Edits to a minibinder against a Bosea DUF3558 protein

The target is a DUF3558 domain-containing protein from Bosea.

Target sequence: MRKLMLPVLATILLAASSGRLAAQGADNPTCKLFTQNEAAAYVGASVGNAESGLLPGSSACSWSGEGADNKMSISVFPAGNALQLKNWGFESWEGFRSLPNIGAKAYVARTPVMEIMGKKMGGEWQSGAIVGNDYVAVGLKGPKANADAAVALLKEAIKRRQ

Starting binder sequence: SIMKKAMDFLAEKSAEAKEEIIEETGAPEEKVEKLVNAMYLLNLPILNNGEIVPKDEEEAEEIAKAMAKQMKKVVKKAL

Here is the predicted structure of the unmutated complex.
Amino acid sequence: MRKLMLPVLATILLAASSGRLAAQGADNPTCKLFTQNEAAAYVGASVGNAESGLLPGSSACSWSGEGADNKMSISVFPAGNALQLKNWGFESWEGFRSLPNIGAKAYVARTPVMEIMGKKMGGEWQSGAIVGNDYVAVGLKGPKANADAAVALLKEAIKRRQ
Amino acid sequence: SIMKKAMDFLAEKSAEAKEEIIEETGAPEEKVEKLVNAMYLLNLPILNNGEIVPKDEEEAEEIAKAMAKQMKKVVKKAL
Repeated sequence: MRKLMLPVLATILLAASSGRLAAQGADNPTCKLFTQNEAAAYVGASVGNAESGLLPGSSACSWSGEGADNKMSISVFPAGNALQLKNWGFESWEGFRSLPNIGAKAYVARTPVMEIMGKKMGGEWQSGAIVGNDYVAVGLKGPKANADAAVALLKEAIKRRQ
Repeated sequence: SIMKKAMDFLAEKSAEAKEEIIEETGAPEEKVEKLVNAMYLLNLPILNNGEIVPKDEEEAEEIAKAMAKQMKKVVKKAL
């Protein structure tokens, strides 16, 4: 009786623990917000595995396809960096829209195209907001990337982080 | 760490770029600051997402200088 109940409870707990381990397993909780398949759906093309961001004091995750043209990214920074920047000039970026219903200083725009050390950067749809003590920014490149897709990604990221 | 130094160089070079743009263009400080702030917030994810990764401190400063140069170009065009 007791031995049979223990194996059944252990099996159920292992299944629940597998879910908890997936939520706890990475040191980067941002990478656990979305699956590779979900990232591919936002991009509109195949992407690789989640890759953790590199800067200390922040949490970031990206999913990249082949070449420079297919990417989803989510970056979370302490809002001190963003809140101390009282006046943000995103209004000059292509397709800028303010998103007051999402959060403080929430926006969507297409980032400027740049070349840094011979690498092309930017030219992606970015959406960001202040959420509590964090600045949350998402970026999309790919066949399905547009302003509305970036806004939808931001909303879902904020929802899943709660 | 090398990435922490890259972040520090980016902040330093962004502040220098703001001052240089004001001096070179005569534009109002508040307007230049807004545009530089947007570019700073663009460059943070580029470093954090690993889209460009310095191998050492010298390269970290070189990347931050290149970012600031592009920042000046973009900001001056927006003014």

All structures and outcomes here are computed, not measured, and each effect comes from comparing predicted interfaces.

Trial 1 makes Leu47Val and Glu51Asp in the starting binder, the running best at the outset. Leu47, in helix 2, grazes target Leu54 and Leu55, while loop residue Glu51 lies against target Lys71 and forms a salt bridge with it. Applied to the running best, the pair is predicted to disfavor binding. Val47 has no lasting contact, and Asp51 keeps the bridge while reaching target Lys119 and Met121. The binder's Ile52 loses target Met117, so the shorter side chains may seat the loop less well.

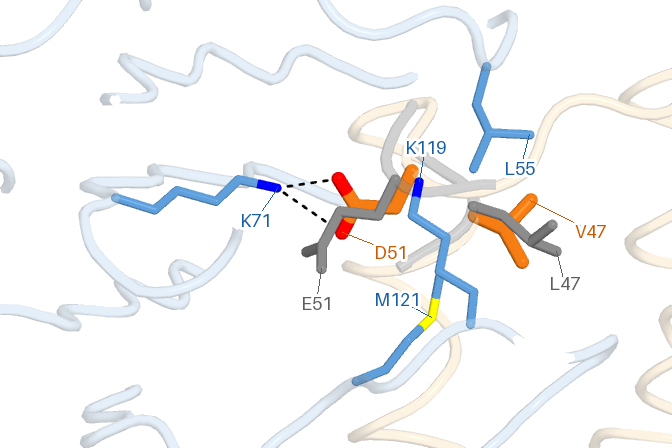
Leu47Val and Glu51Asp, with old side chains gray, new ones orange, and target Leu55, Lys71, Lys119 and Met121 blue. These views use one predicted model apiece and draw its polar contacts as dashes; the text follows the consensus of the predictions, so the two can differ.

Trial 2 is Ile52Thr. This loop isoleucine nestles against target Ile116, Met117 and Met121. Our model estimates that the edit diminishes binding. Thr52 retains only Met121 of these, and the binder shifts on the target. A smaller, polar side chain probably covers this hydrophobic patch poorly.

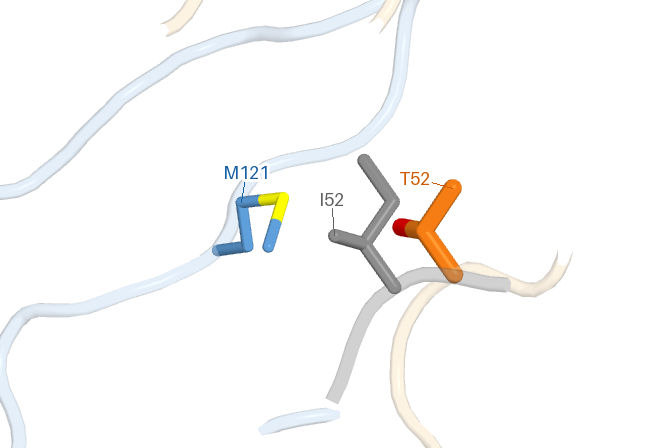
Ile52Thr beside target Met121, with the old binder overlaid on the new pose.

Trial 3 is Asn49Glu, in helix 2. Asn49 skims the target's strands at Ala60, Ser62, Lys71, Ser73 and Ser75. After the edit, predicted affinity is about the same. Glu49 gains a salt bridge to target Lys71 and a hydrogen bond to target Ser73, but repulsion from nearby target Glu124 may cancel the benefit.

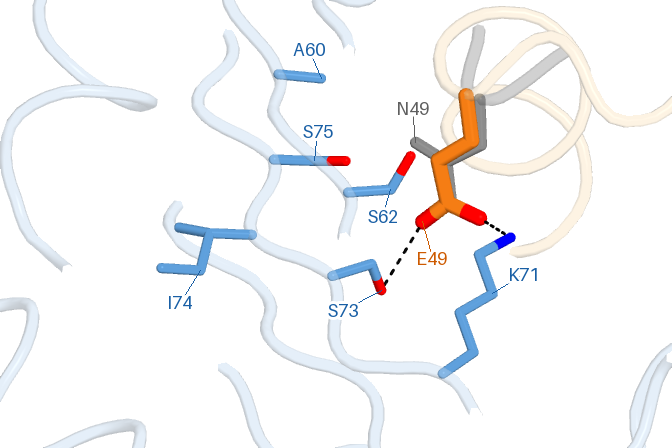
Asn49Glu with target Ala60, Ser62, Lys71, Ser73 and Ser75.

Trial 4 is Asn48Ser, also in helix 2. Asn48 hydrogen-bonds to target Ser58 and the backbone of target Leu54 and Leu55, and rests against target Leu55 and Phe77. For this variant, the modelled strength of binding persists. Ser48 keeps the packing and the backbone-to-backbone bond with target Leu54, and trades the other bonds for one to target Ser75. The asparagine side chain appears replaceable.

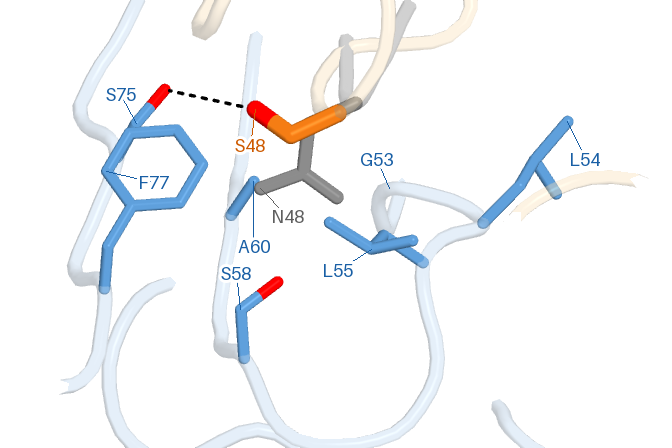
Asn48Ser among target Leu54, Leu55, Ser58, Ser75 and Phe77.

Trial 5 is Gly50Glu, at a loop residue in faint contact with target Leu54. Predicted verdict for this variant: impaired binder. Glu50 meets target Met121, while the binder's Ile52 loses target Met117. The loop may depend on glycine's backbone freedom to position Ile52.

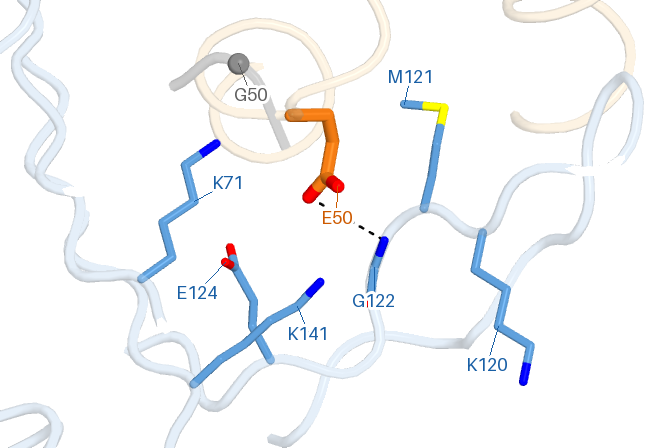
Gly50Glu near target Lys71, Met121 and Glu124, with the old binder overlaid on the new pose.

Trial 6 combines Leu47Glu and Glu51Ala. Leu47 lies at the edge of target Leu54 and Leu55, and Glu51 pairs with target Lys71. Applied to the running best, these edits strongly disfavor predicted binding. Glu47 contacts target Gly53 and Leu55, bonding to the latter's backbone, but Ala51 finds no stable partner. The binder moves, and its Ile46 loses target Met121. The missing salt bridge, the new charge beside target leucines, or both could be responsible.

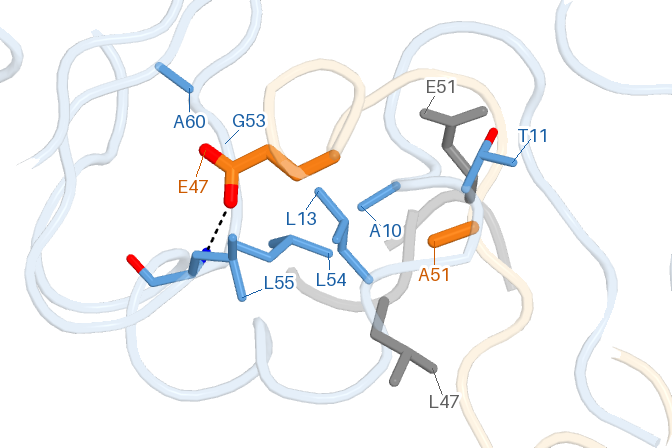
Leu47Glu and Glu51Ala with target Gly53, Leu54 and Leu55, the old binder overlaid on the new pose.

Trial 7 is Ala38Met. Ala38, in helix 2, sits against target Gly89, Phe90 and Trp93. Our model estimates that the edit greatly diminishes binding. Met38 has the same neighbors, but the backbone hydrogen bond between binder Lys34 and target Gly89 disappears. The extra bulk likely wedges the helix away from this target loop.

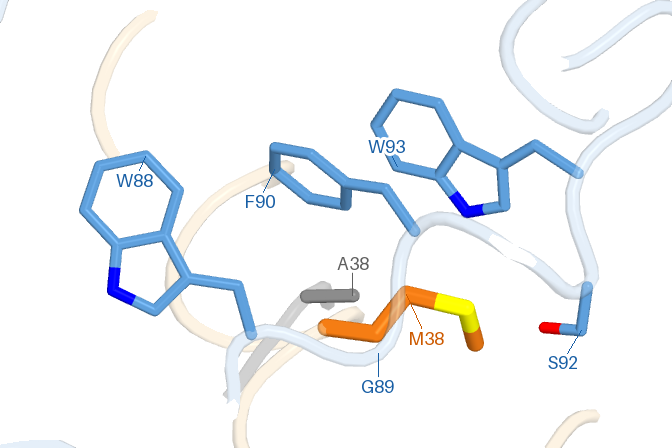
Ala38Met with target Trp88, Gly89, Phe90 and Trp93.

Trial 8 combines Ser1Ala and Leu41Phe. Ser1, at the binder's tip, brushes target Pro56, and Leu41, in helix 2, lies among target Leu85, Trp88, Phe90 and Tyr135. After both edits, computed affinity is essentially unchanged. Ala1 makes no consistent contact, and Phe41 touches target Leu83 and Tyr135, apparently exchanging one set of hydrophobic contacts for a comparable one.

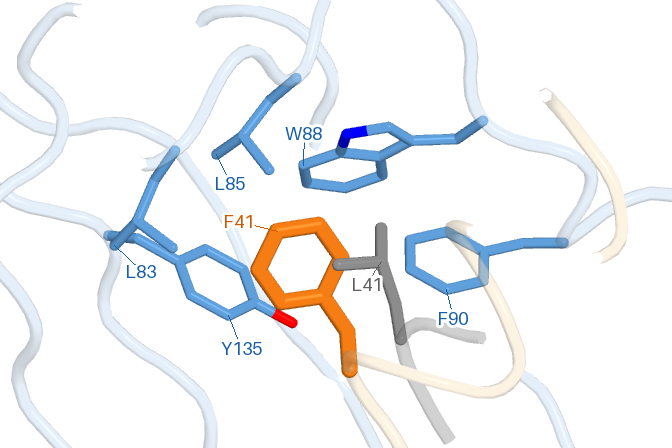
Leu41Phe among target Leu83, Leu85, Trp88, Phe90 and Tyr135.

Trial 9 is Asn48Val, replacing the residue that hydrogen-bonds to target Leu54, Leu55 and Ser58. For this variant, the expected strength of binding holds about level. Val48 keeps the backbone-to-backbone bond with target Leu54 and still leans on target Leu55 and Phe77. As with serine, this suggests that backbone placement and packing matter more here than side-chain hydrogen bonds.

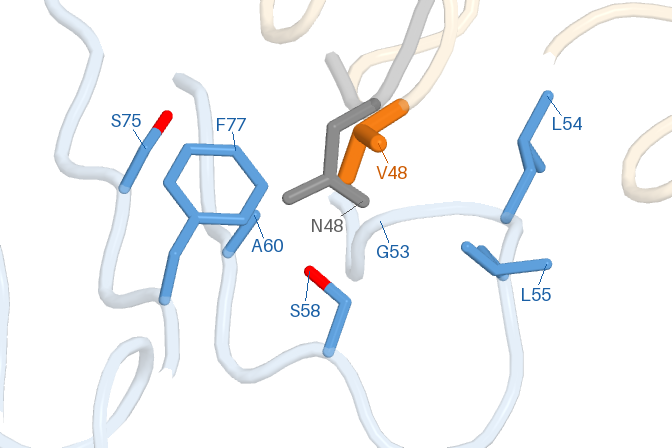
Asn48Val with target Leu54, Leu55, Ser58 and Phe77.

Trial 10 makes Glu62Pro and Ala66Pro in helix 3, where both original residues touch target Met117. Predicted verdict: severely impaired binder. Pro66 keeps that contact and Pro62 nearly loses it, while the binder's Asn48 loses its bonds to the backbone of target Leu54 and Leu55. Proline cannot donate a helical hydrogen bond, so a distorted helix 3 may disturb other parts of the interface.

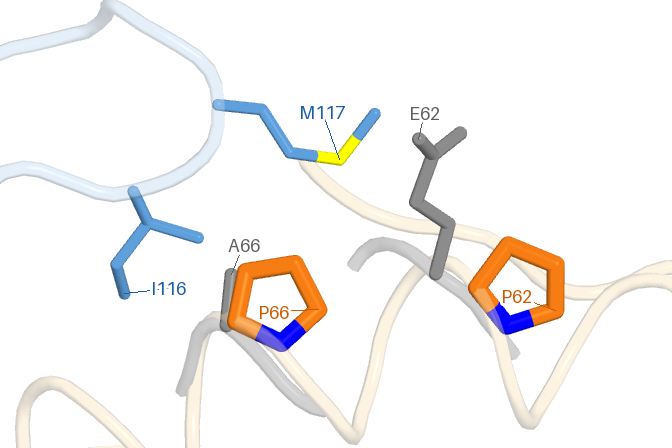
Glu62Pro and Ala66Pro beside target Ile116 and Met117.

Trial 11 combines Met7Gln and Asn49Phe. Met7, in helix 1, touches target Leu55, and Asn49 has only glancing contact with the target's strands. Applied to the running best, still the starting design, the pair is predicted to favor binding, and both edits are carried forward. Gln7 stays on target Leu55, while Phe49 spreads over target Ala60, Cys61, Ser62, Lys71 and Ser73. Binder Glu30 and Glu33 gain hydrogen bonds to target Asn87. A broad ring covering mostly small residues is a plausible cause, although neither edit is tested alone.

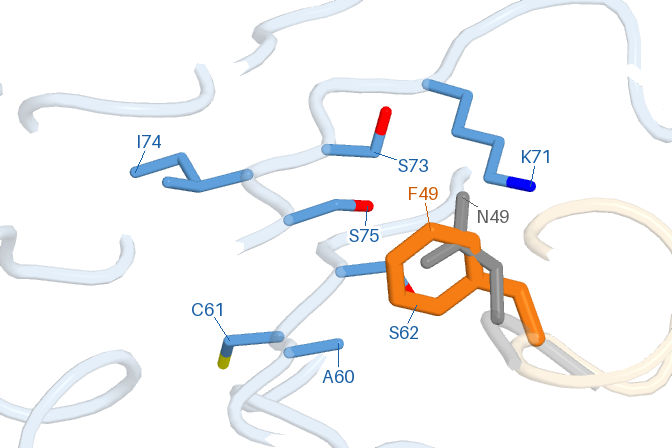
Asn49Phe with target Ala60, Cys61, Ser62, Lys71 and Ser73.

Trial 12 makes Leu47His and Glu51Asp. In the new running best, Leu47 rests on target Leu55, and Glu51 bridges to target Lys71 while contacting target Lys119 and Met121. Our model estimates that the pair sharply diminishes binding. His47 only grazes target Lys71, Met121 and Glu124, and Asp51 retains just target Lys119. The newly gained bonds to target Asn87 also vanish. Losing both a hydrophobic contact and the salt bridge probably contributes.

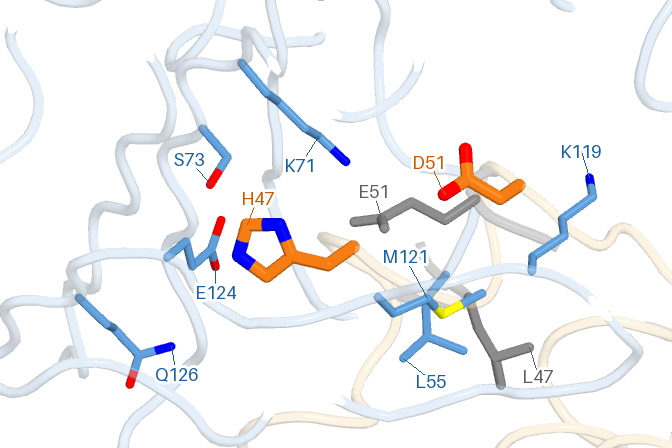
Leu47His and Glu51Asp with target Leu55, Lys71, Lys119, Met121 and Glu124.

Trial 13 is Met3Arg. Met3, in helix 1, lies across target Leu54 and Leu55. After the edit, predicted affinity is lower. Arg3 reaches only the first of these leucines, and contacts elsewhere drop away, including binder Ile52 with target Met117. A charged group likely suits this greasy loop less well than methionine does.

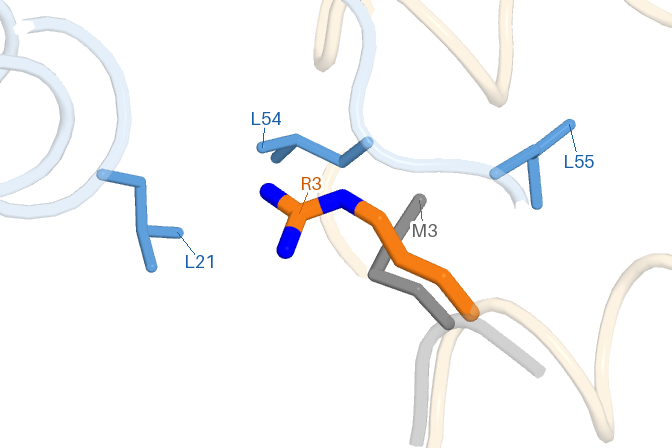
Met3Arg with target Leu21, Leu54 and Leu55.

Trial 14 is Leu41Ile. In the running best, Leu41 contacts target Trp88 and Tyr135. For this variant, the modelled strength of binding shrinks. Ile41 keeps both partners and adds target Leu85 and Phe90, so the contacts do not explain the result.

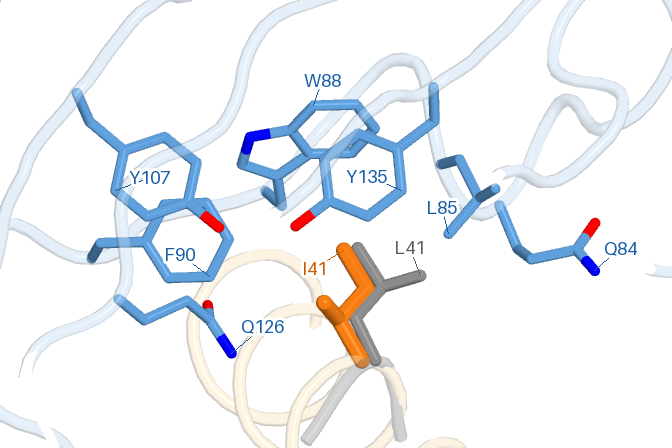
Leu41Ile among target Leu85, Trp88, Phe90 and Tyr135.

Trial 15 is Pro45Arg. Pro45, in helix 2, only just reaches target Ser75 and Phe77. Predicted verdict: improved binder, and the edit is carried forward. Arg45 forms a salt bridge with target Glu124 and hydrogen-bonds to target Ser73, Ser75 and the backbone of Ala137. The long, positive side chain seems to satisfy polar groups that proline cannot, and removing proline may also steady the helix.

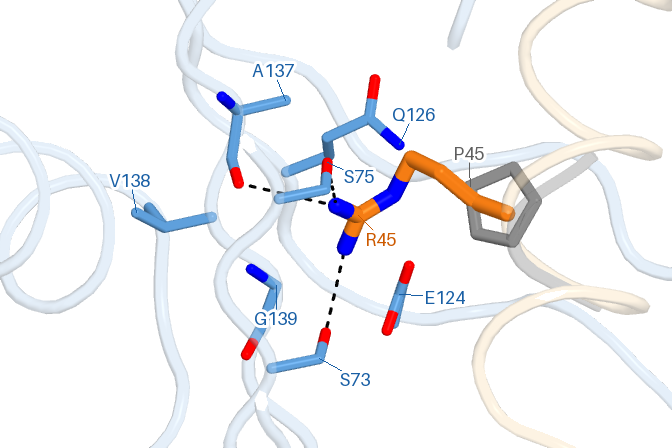
Pro45Arg with target Ser73, Ser75, Glu124 and Ala137.

Trial 16 is Glu33Asp. Glu33, in helix 2, lies against target Asn87. Applied to the running best, the edit is predicted to be roughly binding-neutral and is not kept. Asp33 hydrogen-bonds to the same asparagine, suggesting that either acid serves here.

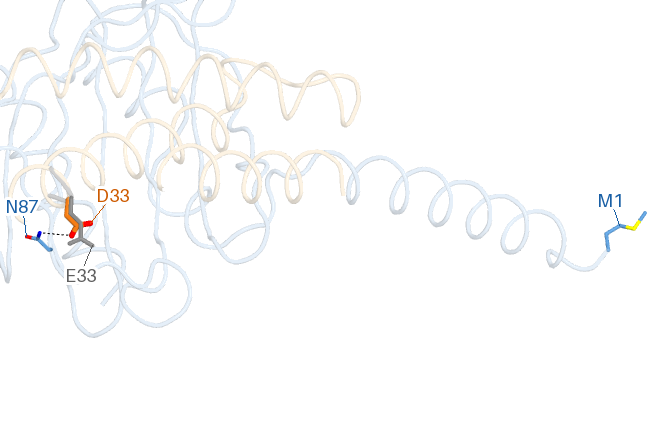
Glu33Asp with target Met1 and Asn87.

The best design overall carries Met7Gln, Pro45Arg and Asn49Phe. Its interface is modelled with confidence, and its predicted binding is far better than that of the starting design.

Final binder sequence: SIMKKAQDFLAEKSAEAKEEIIEETGAPEEKVEKLVNAMYLLNLRILNFGEIVPKDEEEAEEIAKAMAKQMKKVVKKAL

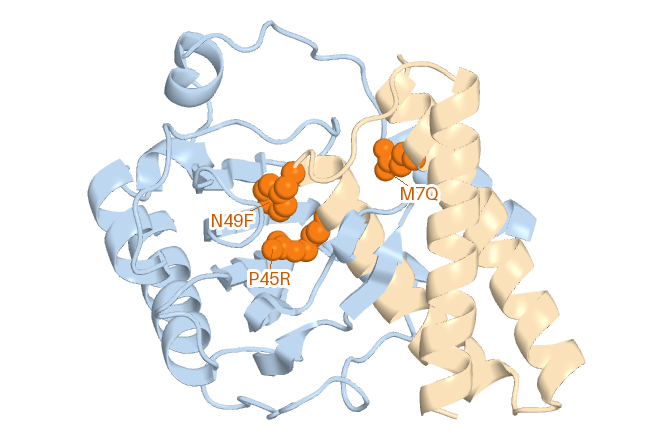
The final complex, with the target pale blue, the binder pale orange and the side chains changed from the start as orange spheres.

Against this target, the predictions favor a binder whose helix 2 carries much of the interface and engages the target's strands. They favor arginine at binder position 45, facing target Glu124, Ser73 and Ser75. An aromatic ring at 49 also looks favorable, though it was tested only alongside Gln7, whereas an acid there brings no gain. Position 38 does far better as a small alanine than as methionine against target Phe90 and Trp93. Position 41 prefers leucine to isoleucine and appears to accept phenylalanine.

Around that core, the predictions favor hydrophobic side chains on hydrophobic patches: binder Met3, and probably Leu47, at the target's Leu54 and Leu55 loop, and binder Ile52 on target Ile116, Met117 and Met121. They also favor keeping binder Gly50 and the Glu51 bridge to target Lys71, although positions 47 and 51 were only ever changed together. Binder position 48 tolerates serine or valine, with its backbone bond intact, and position 33 takes either acid. The changes they suggest avoiding are polar or charged groups on the hydrophobic patches, bulk at 38, glutamate at 50 and paired prolines in helix 3.